# Mutating a helical minibinder against YusO

The target was YusO, a putative HTH-type transcriptional regulator from Clostridium, and the binder was a 94-residue minibinder.

Target sequence: MNKDDYVVRAQTALWNTSMKIGEKVKSELQEFGVTETQFSMLDLLSKKESHKVTDLAEKMGVKPSAVTTMIDRLANNGLVSRRHSENDRRAVLVSITEEGREVISKFEGKCRSVIKSYLSHLEPNELEALATIYEKLGNIDE

Starting binder sequence: SDEALVADNVAHLSFVIPMMIGKLKQMKDSGQMPPKLYRKVIRRVEKITKAYKELGDDILSVLMTLFLELFFSFQAVENGGESPELDADADDDD

Predicted starting complex, target first:
Amino acid sequence: MNKDDYVVRAQTALWNTSMKIGEKVKSELQEFGVTETQFSMLDLLSKKESHKVTDLAEKMGVKPSAVTTMIDRLANNGLVSRRHSENDRRAVLVSITEEGREVISKFEGKCRSVIKSYLSHLEPNELEALATIYEKLGNIDE
Amino acid sequence: SDEALVADNVAHLSFVIPMMIGKLKQMKDSGQMPPKLYRKVIRRVEKITKAYKELGDDILSVLMTLFLELFFSFQAVENGGESPELDADADDDD
């Protein structure tokens, strides 16, 4: 087997493993009752005390009508709150609630658990080899 | 340690995300994926990357968000366009 064959095998294995991890993460997200886009909005909201609805649409690369719909759904579930800006009463500000922050924290914890579970199937020498390989690849300058 | 785990995840995702984008482009070029859907996905990837960098978010959070966006886009293509997030965006008349 030549080097090109090993490269193809490595790419295929990397792809298949990543798709299996993605399927597991998808199932964990579904248990929280939020969609991927709703979770992305919650995560974005968690980075700053408040956001204008118009800024969220731009940052997420979605249409303003989709943002409004998502905010309505999240607010109905108690995950976000709305208020009018004191500086501009036509501006609606959105903030994540404590319940919304708990959804993010629990989901992130589950994602870390998925990754650890996959790695736990490897022997110590295999984990060392994997770390060495990724360190080597991470140091490539291109 | 937690730092080594983060570095390994960053390296892994840094290789996988370009492969996923390349696969989606291949599916678009072969007619398996509508070109409009492909362009919407790529635009979202660019916007997410820019927004997270402007907020000072860490690289792992950016890469995980991009991975999930691309994964759900791939799933939508395999399921004949069945993705709630993509469908919610696709039916807009503007």

The site was mostly helical. Binder helix 1 lay along a largely hydrophobic target surface containing Leu14, Trp15, Ile115 and Tyr134. Helix 2 met the target's charged Asp43, Lys47 and Lys59, while helix 3 covered its Ser18 to Glu36 stretch. All structures and binding changes described here are computational predictions, not observations.

Each design was made from, and compared with, the baseline: the best design up to that point.

## 1. M64L and L68F

Together, M64L and L68F were predicted to destabilize the complex. In binder helix 3, Met64 had rested against target Cys111, and Leu68 against target Glu36. The variant could not be placed reliably. Both replacements were hydrophobic, so shape may have been the problem at either position.

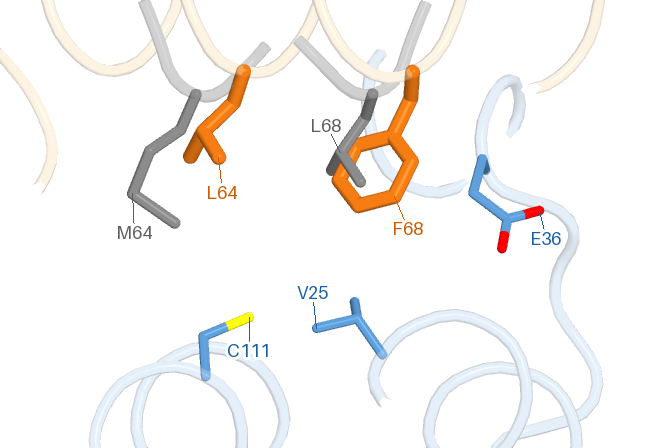
L68F and M64L beside target Val25, Glu36 and Cys111, with old side chains gray, new ones orange and target residues blue. Throughout, dashed lines are the polar contacts of just the one model drawn; a bond that most other predictions lack is treated as absent in the text.

## 2. F67S

F67S reduced predicted binding. The binder's Phe67 had lain over target Ser18 and Gly22, small residues that leave room for a ring against the helix. Serine probably left that space unfilled, although no dependable pose was available to confirm this.

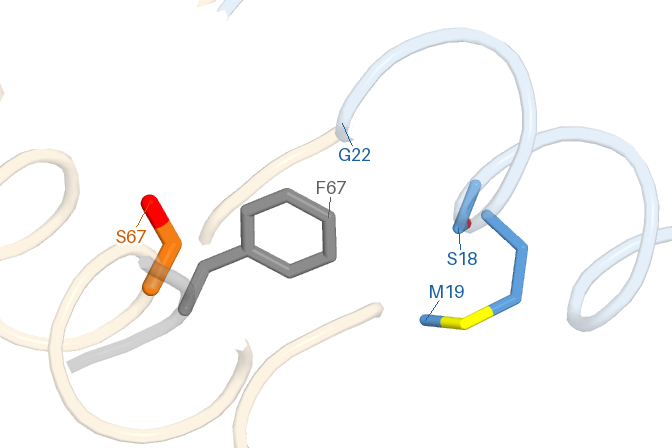
F67S with target Ser18, Met19 and Gly22.

## 3. L5F and E69P

The L5F and E69P design was expected to be a weaker binder. Binder Leu5 had only grazed target Leu119, and binder Glu69 had sat near the like-charged target Glu36. The new pose was uncertain. Proline may have distorted helix 3, but its effect was not separated from that of L5F.

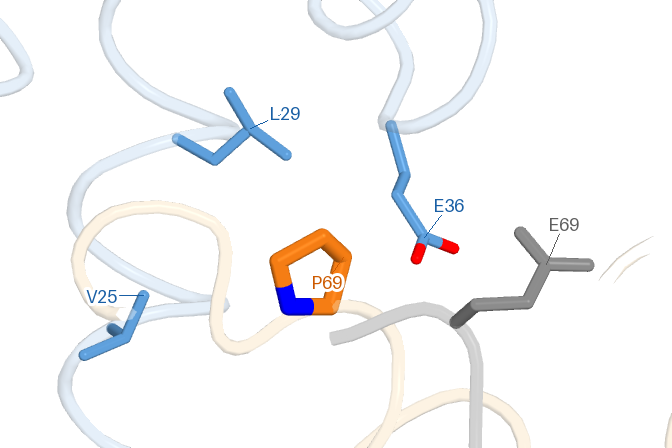
E69P, overlaid on the earlier pose, with target Val25, Leu29 and Glu36.

## 4. E69F

E69F alone was predicted to be deleterious. It removed a negative charge near target Glu36, which should ease repulsion, yet no convincing pose emerged. The contacts did not explain this result.

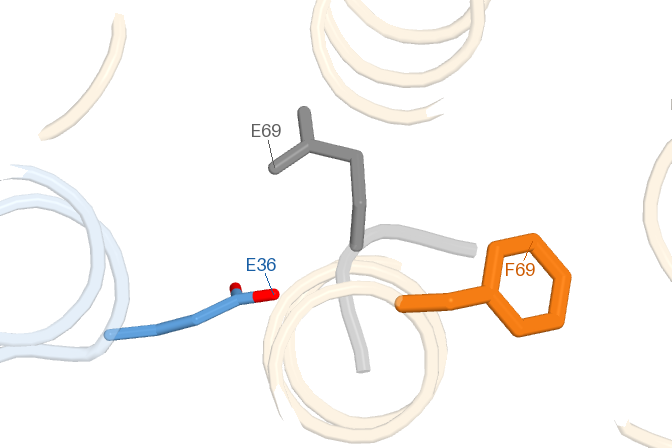
E69F, overlaid on the earlier pose, beside target Glu36.

## 5. N9V

With N9V, predicted binding was greatly improved. Both old and new side chains in binder helix 1 touched target Ile115, but nonpolar valine presumably suited it better than an amide did. Nearby, binder Leu5 settled against target Ile115 and Lys116, and binder Asp2 formed a salt bridge with that lysine. Packing on target Leu14 by binder Val16, and on target Lys63 by binder Asp92, was lost. This design became the baseline.

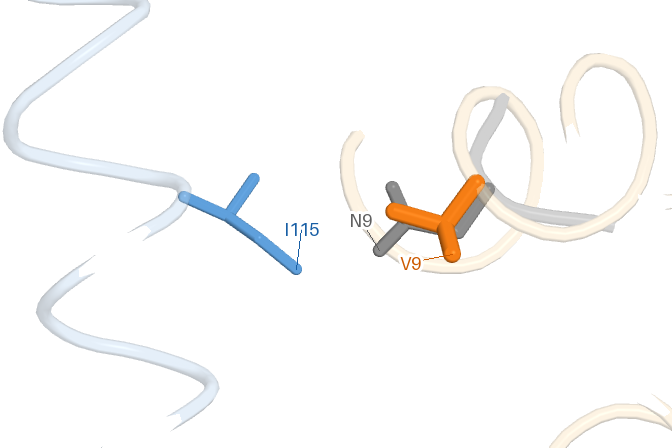
N9V beside target Ile115.

## 6. H12R and Y52W

By the model, H12R with Y52W was far less likely to bind. Binder His12 had hydrogen-bonded to target Ser18 and Tyr134, while binder Tyr52 had bonded to target Asp43 and leaned on target Leu44. The variant had no trustworthy pose. Either larger side chain could have disrupted a closely fitted polar contact.

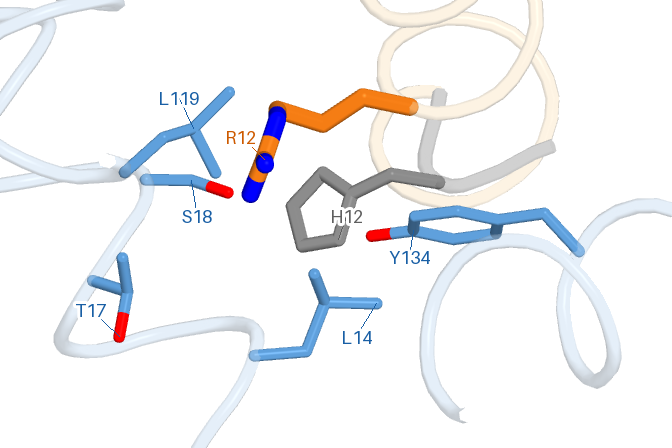
H12R among target Leu14, Thr17, Ser18, Leu119 and Tyr134.

## 7. F15Q and R44H

F15Q and R44H were predicted to destabilize the complex severely. Binder Phe15 had contacted target Leu137, whereas binder Arg44 had only brushed target Thr37, Met60 and Gly61. Losing a hydrophobic group from helix 1 was a plausible cause, but two mutations and an uncertain pose left the question open.

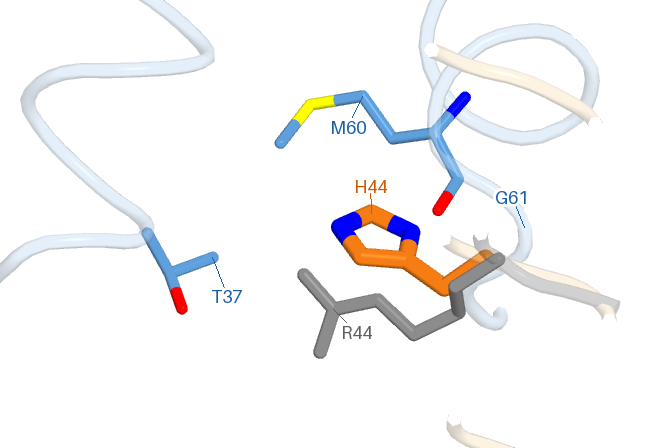
R44H, overlaid on the earlier pose, with target Thr37, Met60 and Gly61.

## 8. L5D and A51E

Predicted binding fell sharply with L5D and A51E. Both new binder acids formed salt bridges, Asp5 with target Lys116 and Glu51 with target Lys59. However, position 5 left target Ile115 and the pose shifted, breaking binder His12's hydrogen bond to target Ser18 and binder Lys47's salt bridge with target Glu58. The new charge pairs apparently did not repay those losses.

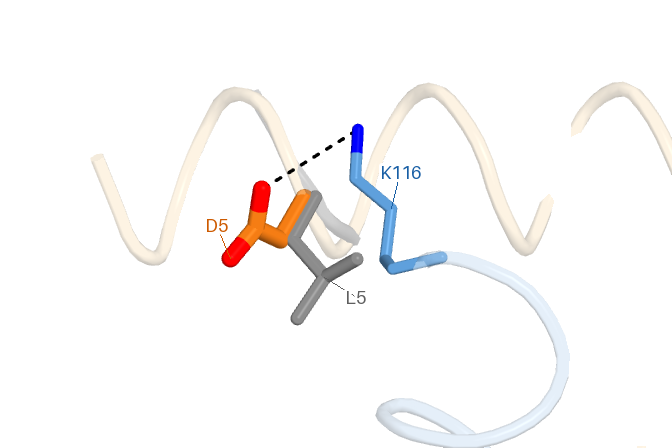
L5D beside target Lys116, with the old binder overlaid on the new pose.

## 9. D8E and D92L

The combination of D8E and D92L was predicted to be neutral. Binder position 8 exchanged target Tyr134 for Ala131, and Leu92, in the binder's tail, reached target Val62 as binder Asp89 left it. These looked like even trades, and neither mutation was kept.

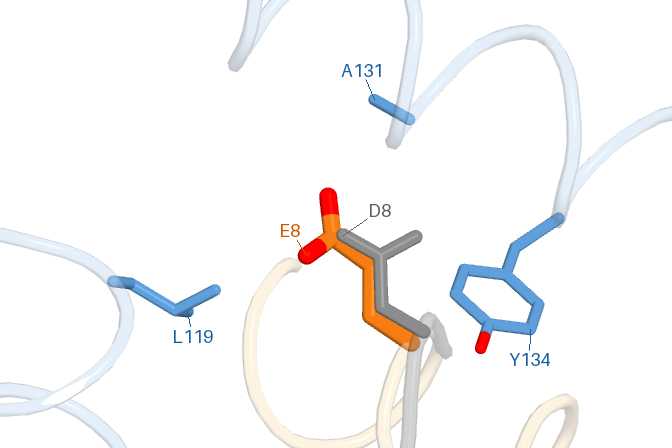
D8E with target Leu119, Ala131 and Tyr134.

## 10. V9A and S61Q

V9A plus S61Q was expected to give a much weaker binder. Binder Gln61 gained hydrogen bonds to target Asp43 and Glu108, but binder Ala9 scarcely reached target Ile115, and polar contacts with target Glu58 and Thr37 disappeared. Read alongside design 5, this suggested that valine's bulk mattered, though S61Q may also have contributed.

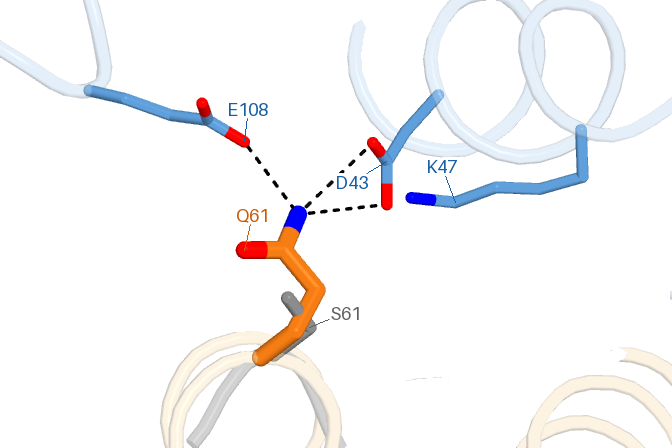
S61Q with target Asp43, Lys47 and Glu108.

## 11. A90R and D92E

A90R and D92E left predicted binding essentially unchanged. Near the binder's C-terminus, Arg90 only skimmed target Lys63, while Glu92 gained packing and a backbone hydrogen bond with it. Such peripheral contacts seemed to count for little, and the baseline stood.

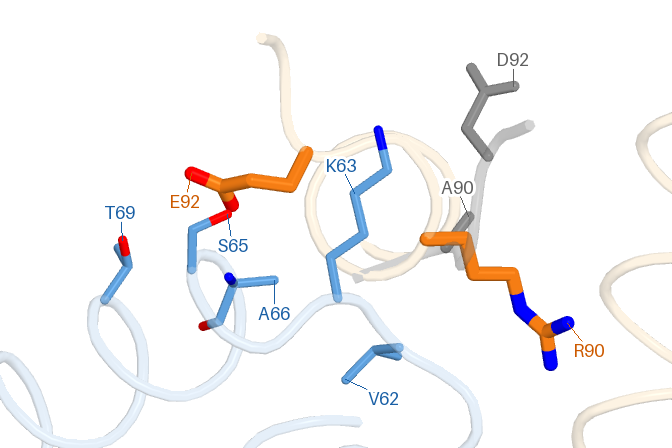
D92E and A90R near target Val62, Lys63 and Ala66, with the old binder overlaid on the new pose.

## 12. T65V

T65V had no appreciable effect on predicted binding and was not retained. Threonine and valine are similar in size, and at this helix 3 position both hardly touched target Ser40 and Asp43. Binder Leu68 and Glu85 gained contacts without evident benefit.

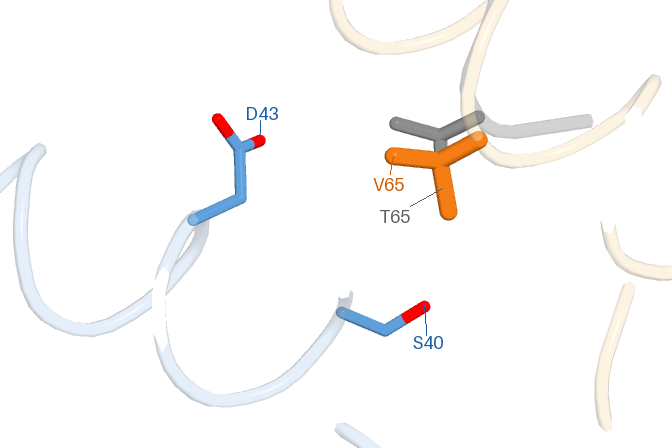
T65V with target Ser40 and Asp43.

## 13. A88T

By the model, the A88T design was about as likely to bind as the baseline, which stayed in place. In binder helix 4, Ala88 had grazed target Ala66, and threonine found no lasting partner, suggesting a position at the margin of the site.

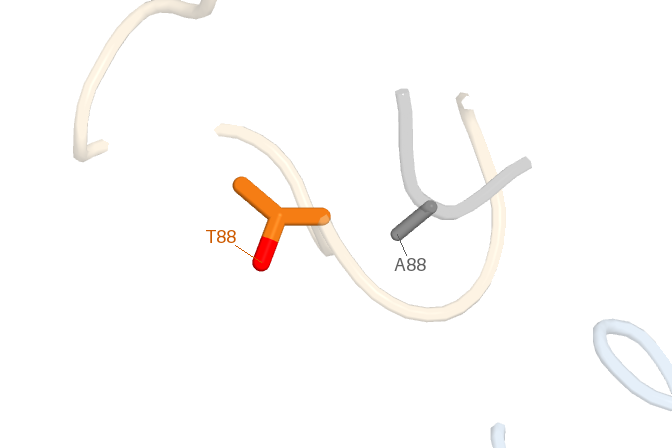
A88T, with no target residue close enough to draw.

## 14. D8I and F15L

D8I and F15L were together predicted to stabilize the complex. Binder Ile8 kept the aspartate's contact with target Tyr134 and added target Ala131, while position 15 switched from target Leu137 to Leu14. A more hydrophobic helix 1 face probably suited this surface, although neither mutation was tested alone. Both joined N9V in the baseline.

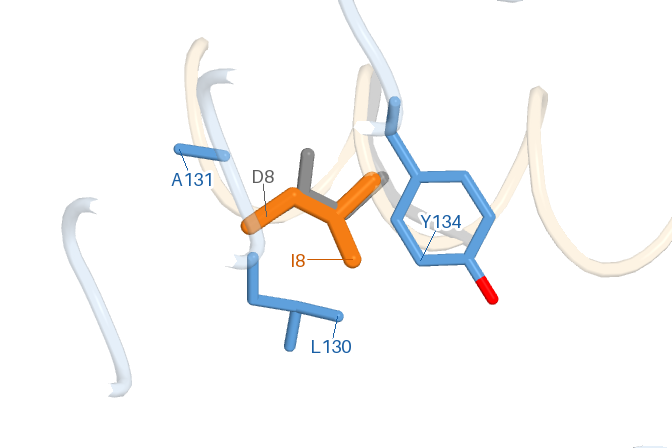
D8I with target Leu130, Ala131 and Tyr134.

## 15. H12M and A88D

Predicted binding was reduced by H12M and A88D. Binder Met12 still touched target Leu14 but lacked histidine's hydrogen bonds to target Ser18 and Tyr134. Binder Ile8 also lost target Ala131, while binder Asp88 moved against target Lys63. As in design 6, losing the histidine was a plausible but unisolated cause.

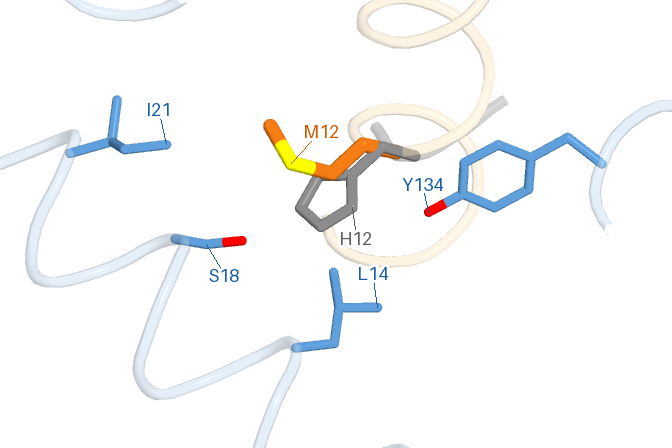
H12M among target Leu14, Ser18, Ile21 and Tyr134.

## 16. D89L

D89L was predicted to be neutral and was not carried forward. Whether acidic or hydrophobic, this helix 4 side chain made only glancing contact around target Lys63, probably too little for its chemistry to matter.

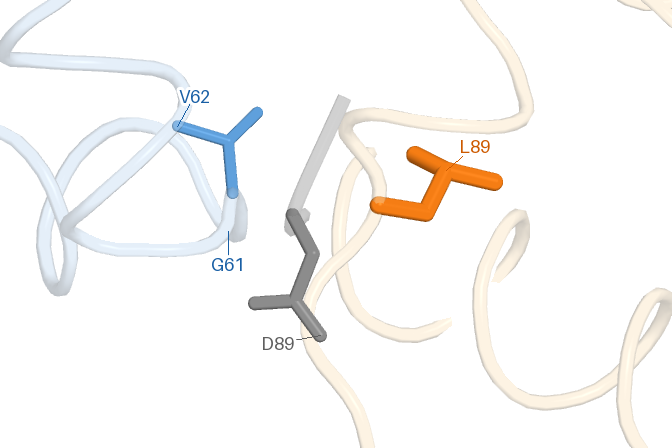
D89L near target Gly61 and Val62, with the old binder overlaid on the new pose.

## 17. E69F and F74I

With E69F and F74I, the design was expected to be a stronger binder, and it became the baseline. Binder Phe69 replaced a like-charge approach to target Glu36 with packing, and binder Leu68 gained contact there too. Binder Ile74 largely gave up the old ring's contact with target Trp15. Charge relief alone could not explain the gain, because E69F had been unfavorable in design 4. Its effect may have depended on F74I or the helix 1 mutations, or F74I may have supplied the benefit.

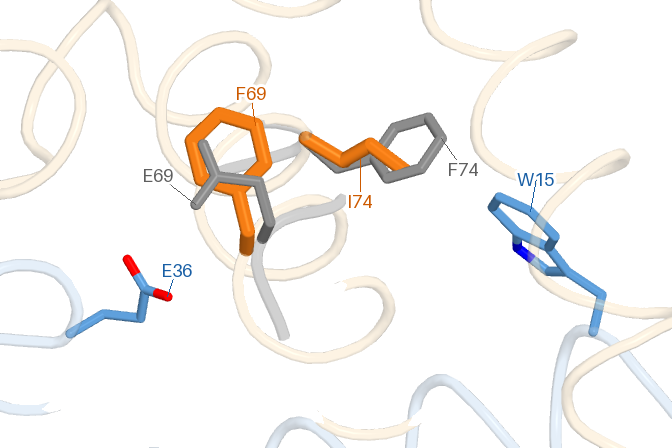
E69F and F74I with target Trp15 and Glu36.

## The final design and what the target wants

Design 17 was best overall. Carrying D8I, N9V, F15L, E69F and F74I, it had a confidently modelled interface and was expected to be a much stronger binder than the start.

Final binder sequence: SDEALVAIVVAHLSLVIPMMIGKLKQMKDSGQMPPKLYRKVIRRVEKITKAYKELGDDILSVLMTLFLFLFFSIQAVENGGESPELDADADDDD

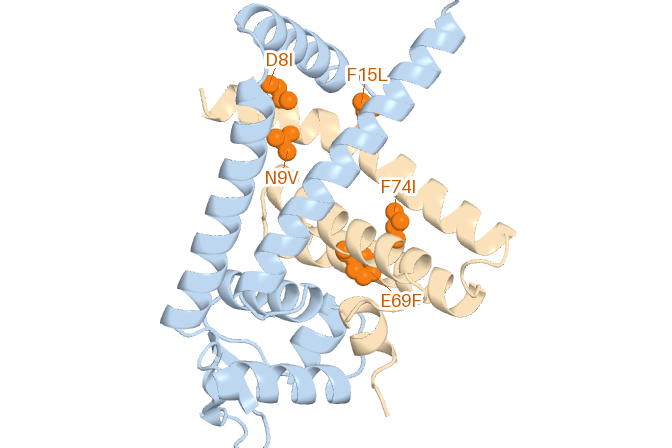
The final complex, with the target pale blue, the binder pale orange and side chains that differ from the start as orange spheres.

The predictions favored a hydrophobic face on binder helix 1. The clearest case was Val9 against target Ile115, with joint support for Ile8, against target Ala131 and Tyr134, and a nonpolar residue at position 15. Within that face, they favored keeping His12 hydrogen-bonded to target Ser18 and Tyr134.

On helix 3, they favored a ring at position 67 over target Ser18 and Gly22, while Phe69 and Ile74 were supported only as a pair. Binder Met19 and Met20 on target Trp15, and binder Phe71 and Phe72 around target Lys26, also lined the interface but were never varied. Binder Tyr52 retained its hydrogen bond to target Asp43.

The predictions argued against shrinking binder Phe67 and, less directly, against polar residues at positions 5 and 15, alanine at 9 and proline in helix 3. New salt bridges or hydrogen bonds did not rescue designs that lost helix 1 packing, and mutations confined to the binder's C-terminal end offered no predicted gain.